# Nanobody design against Pseudomonas LuxR

The binder covers a helical face of the Pseudomonas regulatory protein LuxR and the loops beside it, a surface that mixes hydrophobic and charged side chains.

Target sequence: MLRDKGKPPGTPPPSQETPPPVQLTVKERQVLEWVAIGKSAWEISRIQGCSEATVHFHTSNIRRKFGVTSLKAALVMAIRQGVILVE

Starting nanobody: EVQLVESGGGVVQPGGSLRLSCAASGFIISDNIMYWYRQAAGIERELIASISLIGRKKYVDSVKGRFTISRDNSENTMYLQMNSLRAEDTGLYYCAARLYPNGRYELYWGQGTLVTVSS

Predicted starting complex, target first:
Amino acid sequence: MLRDKGKPPGTPPPSQETPPPVQLTVKERQVLEWVAIGKSAWEISRIQGCSEATVHFHTSNIRRKFGVTSLKAALVMAIRQGVILVE
Amino acid sequence: EVQLVESGGGVVQPGGSLRLSCAASGFIISDNIMYWYRQAAGIERELIASISLIGRKKYVDSVKGRFTISRDNSENTMYLQMNSLRAEDTGLYYCAARLYPNGRYELYWGQGTLVTVSS
């Protein structure tokens, strides 16, 4: 017997029993998307209108939030969790 | 509170064009990944286009070159420009957003707008 709500079928992750996906700020997600397409910290600083130090602050926070030491590992986790959009 | 309302669907001849709109409320479109899906009769709902926070756009092969996703941040509205429409583009078109309202990412959908391509 279905409850027929018209909402699309979908199974989000079980919300209360698993830790939530890593939550990045908007700026962190933007920086990580640029990293995903191969931009350097300098390039990102020019694009975002900020300093390279600010970019490194964001990438450091990203690594810390995912509990990893490499930005590449953080990127893989972010893609799996749907935190960022990549090809 | 979170709301996505699609509009712009209708009946169109093959080769014609339509522009779909997705008006969002309760969140900021440019802060989130936004998607267009479609569902034809007897087929699973399929992702056809997406736009990222930095404006990167992706399309499935079947719509590349014919469909363009875009957004107007001042109107908090996303669009799908559909050109060179074909009979196989007929279906119910949904906009979607992946949001984080309850400590987990959830996919929010609009109600859909019907596109019928027929001669």

The binder's CDR2 lies along the target helix around Q30 and E33, CDR3 meets the target loop at P21, and CDR1 touches target V26 and L85. Numbering is sequential along each chain, not an antibody scheme, and all changes are in the binder. Every structure, gain, loss and tie described here is computed rather than measured.

1. The first variant is I33L+Y100W. Binder I33 rests on target I84 and L85, while Y100 touches target Q23 and hydrogen-bonds to the P21 backbone. Predicted binding is essentially unchanged, and the start remains the working design. In a shifted pose, leucine keeps the same partners, while tryptophan spans target P21 to Q23 and hydrogen-bonds to Q23 instead, perhaps an even trade.

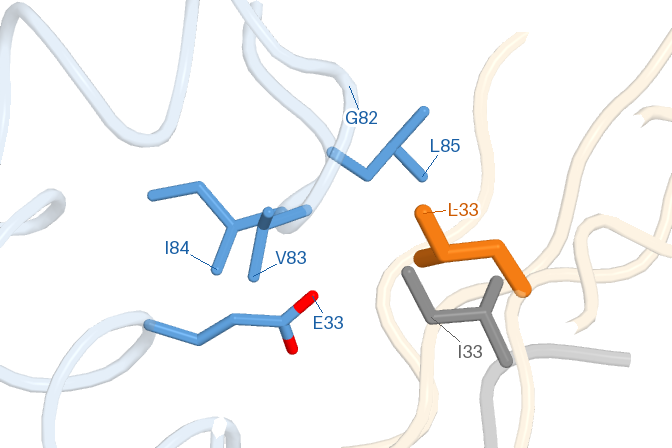
I33L beside target I84 and L85, with the old side chain gray, the new one orange and target residues blue. Here and below, any dashes link polar atoms that lie close in one sampled model; the discussion ignores those that don't recur across predictions.

2. Y100W+Y105I replaces both tyrosines near target P21, of which Y105 also touches target V83. The variant performs about the same in silico and is set aside. The pose shifts, leaving W100 against target Q23 and V83 and the smaller I105 against P21.

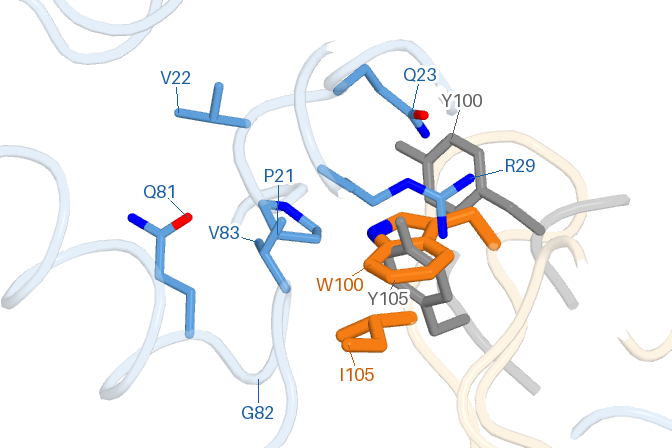
Y100W+Y105I near target P21, Q23 and V83.

3. R98Q+Y100W+P101S+L107K again replaces the tyrosine at target P21 and Q23. Binder R98 grazes target G82, while P101 and L107 have no lasting contact. Predicted binding is greatly improved, and this becomes the working design. The pose shifts and W100 lies across target P21, V22 and Q23; the other changed residues add no contacts. Since earlier variants with Y100W only tie, its companions may help position the loop.

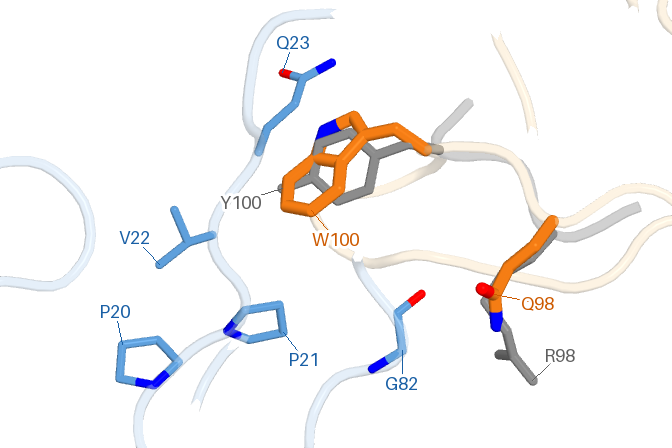
Y100W and R98Q with target P21, V22, Q23 and G82.

4. I33L alone alters the side chain against target I84 and L85. Predicted binding holds level, so the change is not kept. Leucine reaches both residues, suggesting that either aliphatic shape suits this hydrophobic patch.

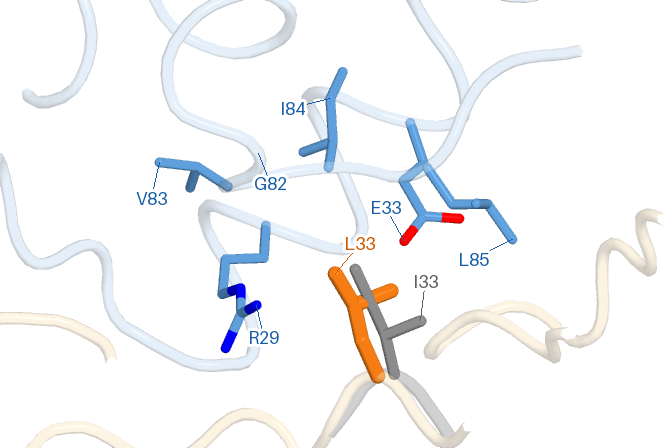
I33L with target V83, I84 and L85.

5. Next is L53H+R56N+Q98N+R104F. Binder L53 sits against target V26, R29 and Q30, and R56 touches target I37 and forms a salt bridge with E87. Q98 skims target G82, and R104 meets target P21. The variant underperforms badly in silico and cannot be placed reliably. Polar replacements along the helix may be responsible, but none is isolated.

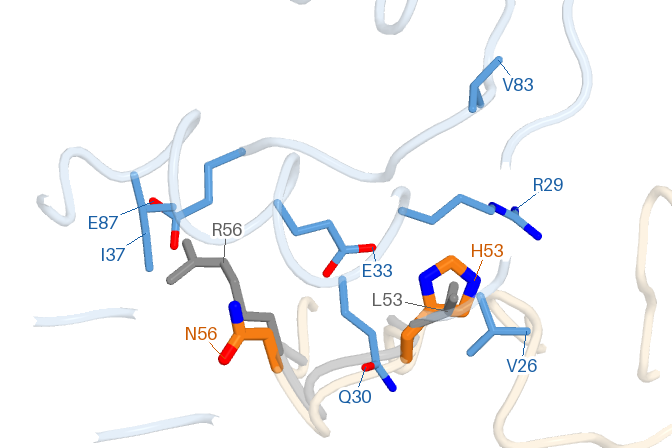
L53H and R56N overlaid on the earlier pose, near target V26, R29, I37 and E87.

6. In S52Y+Q98N, the original serine hydrogen-bonds to target E33 and touches L85, while the glutamine brushes target G82. Predicted binding is sharply reduced, and no dependable pose emerges. A tyrosine ring may be too large for the space beside target E33.

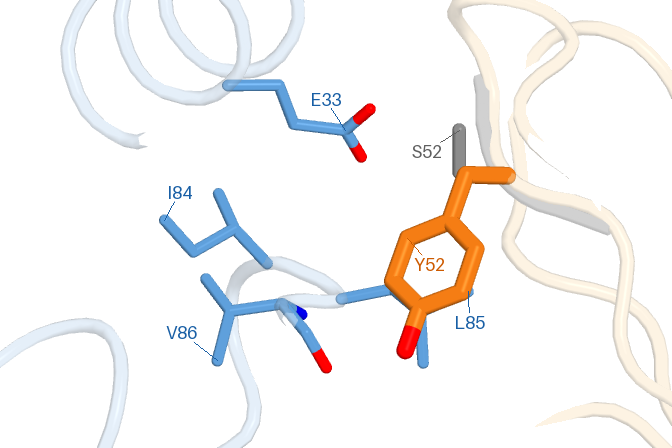
S52Y overlaid on the earlier pose, beside target E33 and L85.

7. D31Y+I51M+S52T+I54L spans CDR1 and CDR2. D31 touches target V26 and makes a backbone hydrogen bond to target R29; I51 grazes target L85, S52 bonds to target E33, and I54 covers target Q30, E33 and W34. Predicted binding is much reduced. T52 and L54 retain the helix contacts, but the R29 bond and the L85 contacts of binder positions 51 and 52 disappear, which may account for the drop.

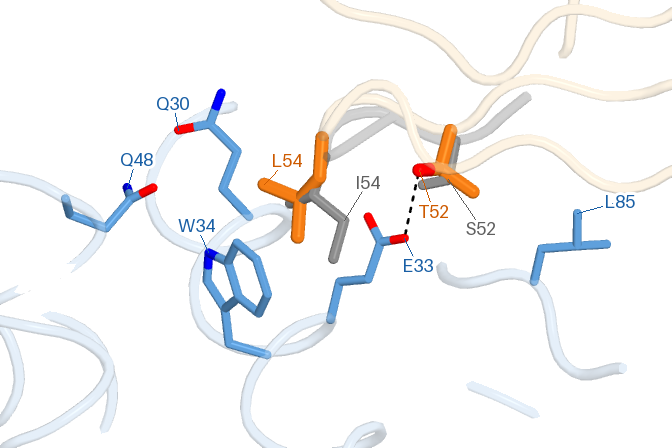
I54L and S52T with target Q30, E33, W34 and L85.

8. S52T+E106Q changes the serine bonded to target E33 and a glutamate with no stable contact. It outperforms the working design in silico, and both changes carry forward. Threonine keeps the hydrogen bond and also nestles against E33. Binder Y105 gains a bond to the target L24 backbone, while I33 loses target I84. The added methyl plausibly improves the fit, though removing the glutamate's charge could also contribute.

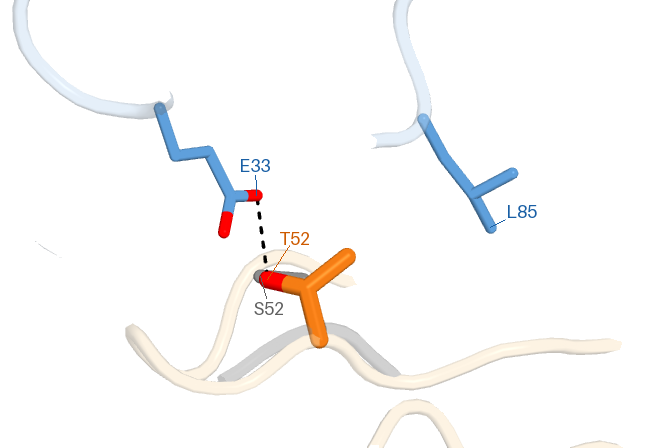
S52T beside target E33 and L85.

9. L53Q puts an amide where leucine contacts target V26, R29 and Q30. This single change greatly reduces predicted binding and leaves the pose uncertain. The valine and the carbon portions of the two polar side chains probably form a seat for a hydrophobic residue.

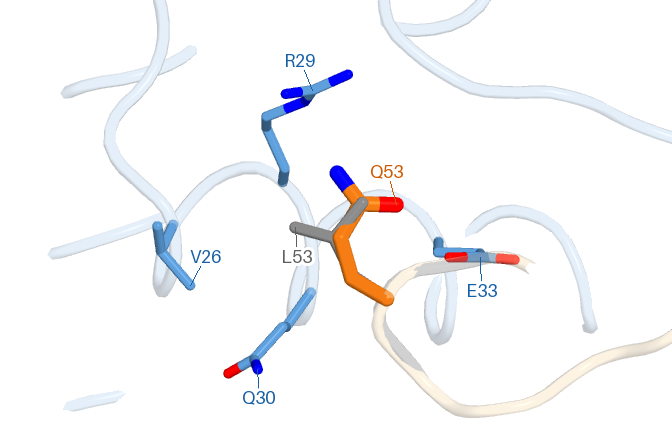
L53Q overlaid on the earlier pose, with target V26, R29 and Q30.

10. I54F+R56L+Q98T+W100L follows. I54 covers target Q30, E33 and W34, and R56 now pairs with target E33 while touching I37. Q98 now hydrogen-bonds to target R29 and the G82 backbone, and W100 spans target P21 to Q23. In silico, the variant underperforms by a wide margin. With no reliable pose and so many contacts altered, the cause is unresolved.

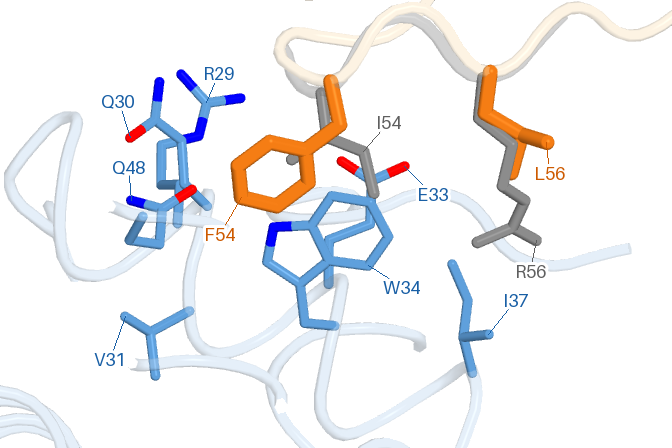
I54F and R56L overlaid on the earlier pose, near target E33, W34 and I37.

11. W100Y restores tyrosine where tryptophan covers target P21, V22 and Q23. Predicted binding is strongly reduced. Tyrosine reaches only Q23, and a new bond from binder K58 to the target V86 backbone does not compensate. In this background, the broader indole ring appears important for covering the loop.

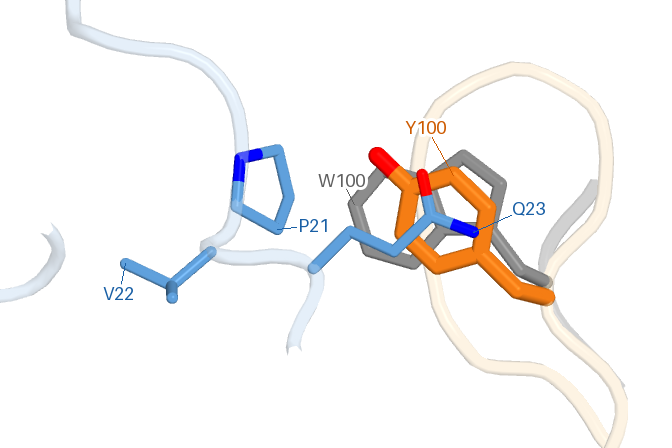
W100Y against target P21, V22 and Q23.

12. In Y35T+I54P+R104Y+Y105R, the first three original residues touch target L85, the helix around W34, and P21, respectively. Y105 contacts target Q23, R29 and V83 and bonds to the L24 backbone. The variant severely underperforms in silico, without a settled pose. Proline could distort CDR2, and losing the tyrosines at 35 and 105 could cost packing.

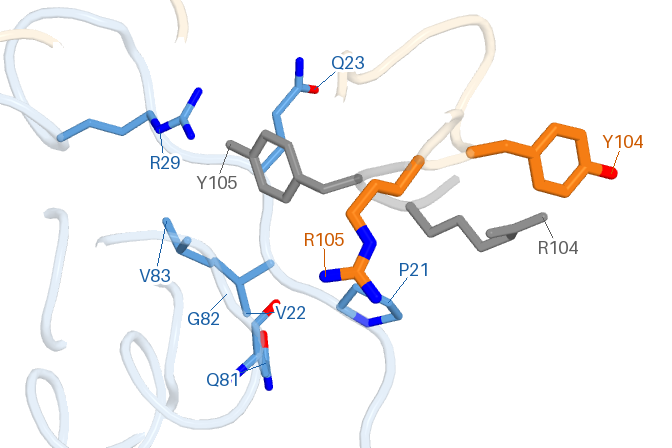
Y105R and R104Y overlaid on the earlier pose, near target P21, R29 and V83.

13. Y35W+L53V+I54N+R104F alters the contacts with target L85 and P21, plus the aliphatic pair covering the target helix from V26 to W34. Predicted binding is greatly reduced, and the binder's placement is unclear. A shorter residue at 53 and a polar one at 54 may strip away hydrophobic contact.

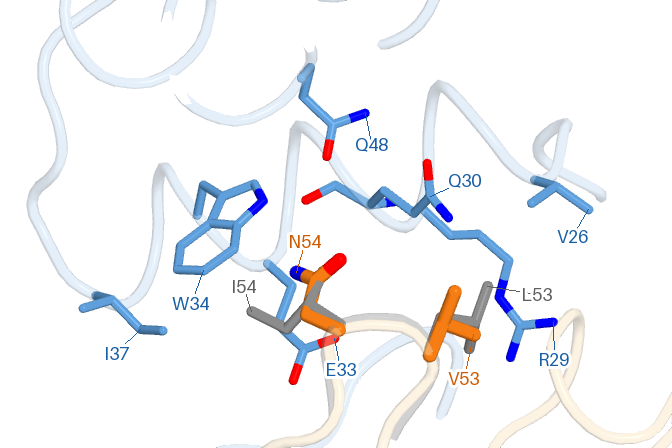
L53V and I54N overlaid on the earlier pose, with target V26, Q30 and W34.

14. I33Y+Y105M replaces the isoleucine on target L85 and the tyrosine engaging target Q23, L24, R29 and V83. A large reduction in predicted binding follows. The pose moves, and Y33 gains contacts, including a bond to the target L85 backbone, but M105 reaches only target G82 and V83. Binder L53 also loses target V26, and Q98 its bond to target R29. These losses seem to outweigh the gains.

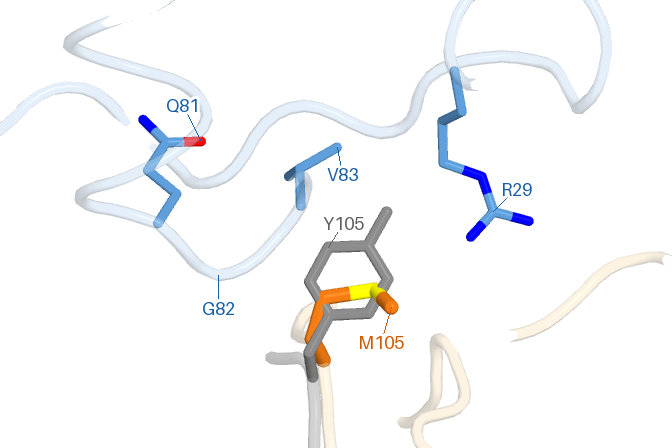
Y105M near target R29, G82 and V83, with the old binder overlaid on the new pose.

15. N32Y+K58Y changes an asparagine that grazes target R29 and a lysine that touches target E87 and bonds to its backbone. The pair underperforms heavily in silico and yields no trustworthy pose. Either ring might crowd the interface.

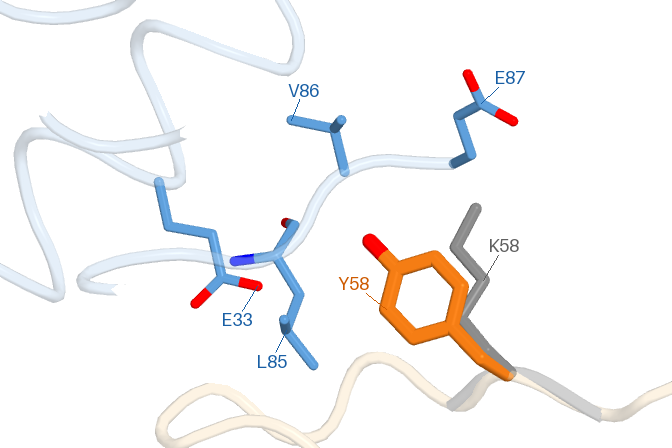
K58Y overlaid on the earlier pose, beside target V86 and E87.

16. N32D+I33L makes similar-sized swaps next to target R29 and L85. Predicted binding is sharply reduced. D32 forms a salt bridge with target R29, and L33 touches target I84 and L85, but Q98 loses target R29, L53 loses target V26 and Y105 loses target Q23. As I33L is neutral in an earlier background, the aspartate is the likelier cause, perhaps by drawing R29 out of position.

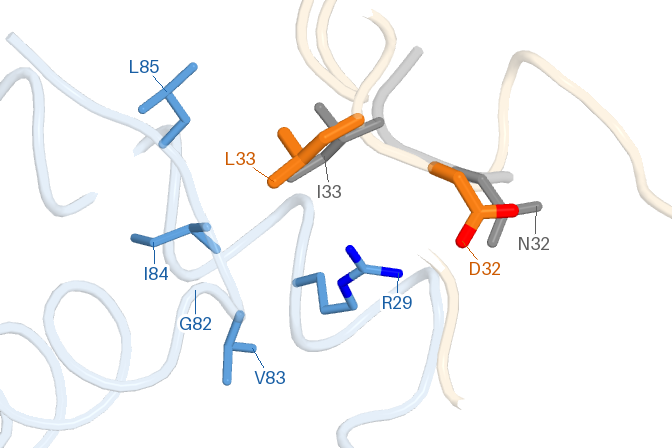
N32D+I33L with target R29, I84 and L85.

17. R56I removes the arginine that forms a salt bridge with target E33 and leans on I37. Predicted binding is improved, and the change joins the working design. Isoleucine keeps the I37 contact, while the backbone of binder L53 gains a hydrogen bond to target E33. A compact hydrophobic side chain may suit I37 while freeing E33 for that bond.

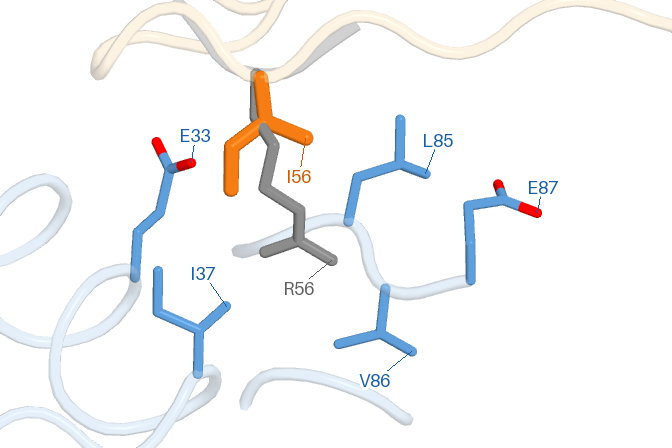
R56I near target E33, I37 and E87.

18. In N32R+L53E+G103I+R104Y, the original N32 skims target R29, and L53 lies on target V26, R29 and Q30 with its backbone bonded to E33. R104 touches target P21, which G103 only grazes. The variant underperforms markedly in silico, with no credible pose. Charge at 53 is a plausible culprit given L53Q, though the other changes may contribute.

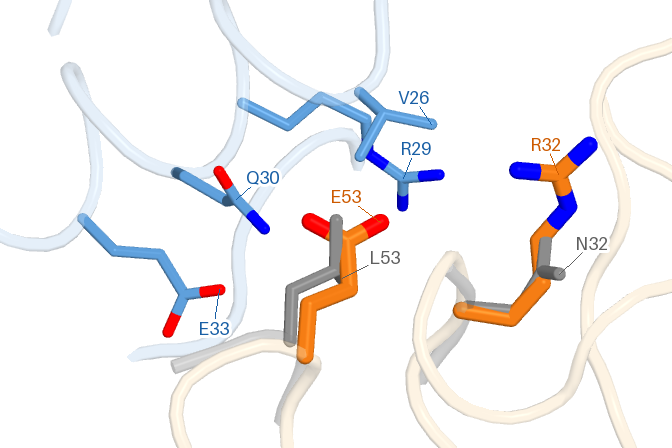
L53E and N32R overlaid on the earlier pose, near target V26, R29 and E33.

The best design is variant 17, carrying S52T+R56I+R98Q+Y100W+P101S+E106Q+L107K. Its predicted binding is greatly improved over the start, and its interface is modelled with confidence.

Final sequence: EVQLVESGGGVVQPGGSLRLSCAASGFIISDNIMYWYRQAAGIERELIASITLIGIKKYVDSVKGRFTISRDNSENTMYLQMNSLRAEDTGLYYCAAQLWSNGRYQKYWGQGTLVTVSS

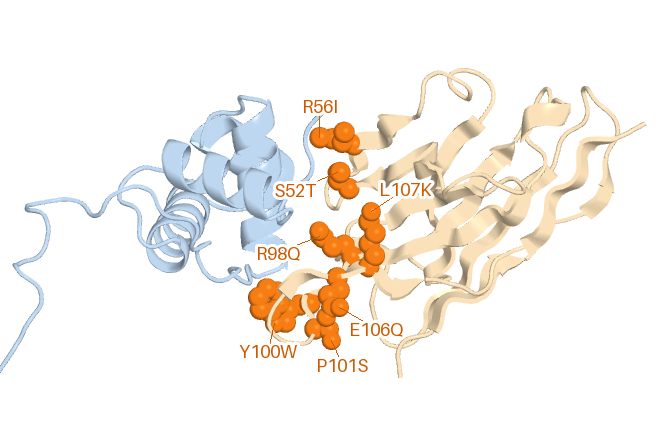
The whole final complex, with the target pale blue, the binder pale orange and side chains that differ from the start as orange spheres.

Along the target helix, the predictions favor aliphatic CDR2 residues: L53 on target V26, R29 and Q30, I54 on target Q30, E33 and W34, and I56 on target I37. Beside them, a small hydroxyl side chain at binder position 52 hydrogen-bonds to target E33. In CDR3 they favor W100 across target P21 to Q23, Y105 reaching target Q23, L24, R29 and V83, and Q98 bonding to target R29 and G82. An aliphatic residue at binder position 33 covers target I84 and L85. Single changes directly support L53, I56 and W100, while the other preferences rest mainly on contacts and combined changes.

The predictions argue against a polar residue at binder position 53 or a smaller ring at 100 and, less directly, against bulk at 52 or replacing N32. A new salt bridge or hydrogen bond is no assurance of better predicted binding, especially when it comes at the cost of existing packing.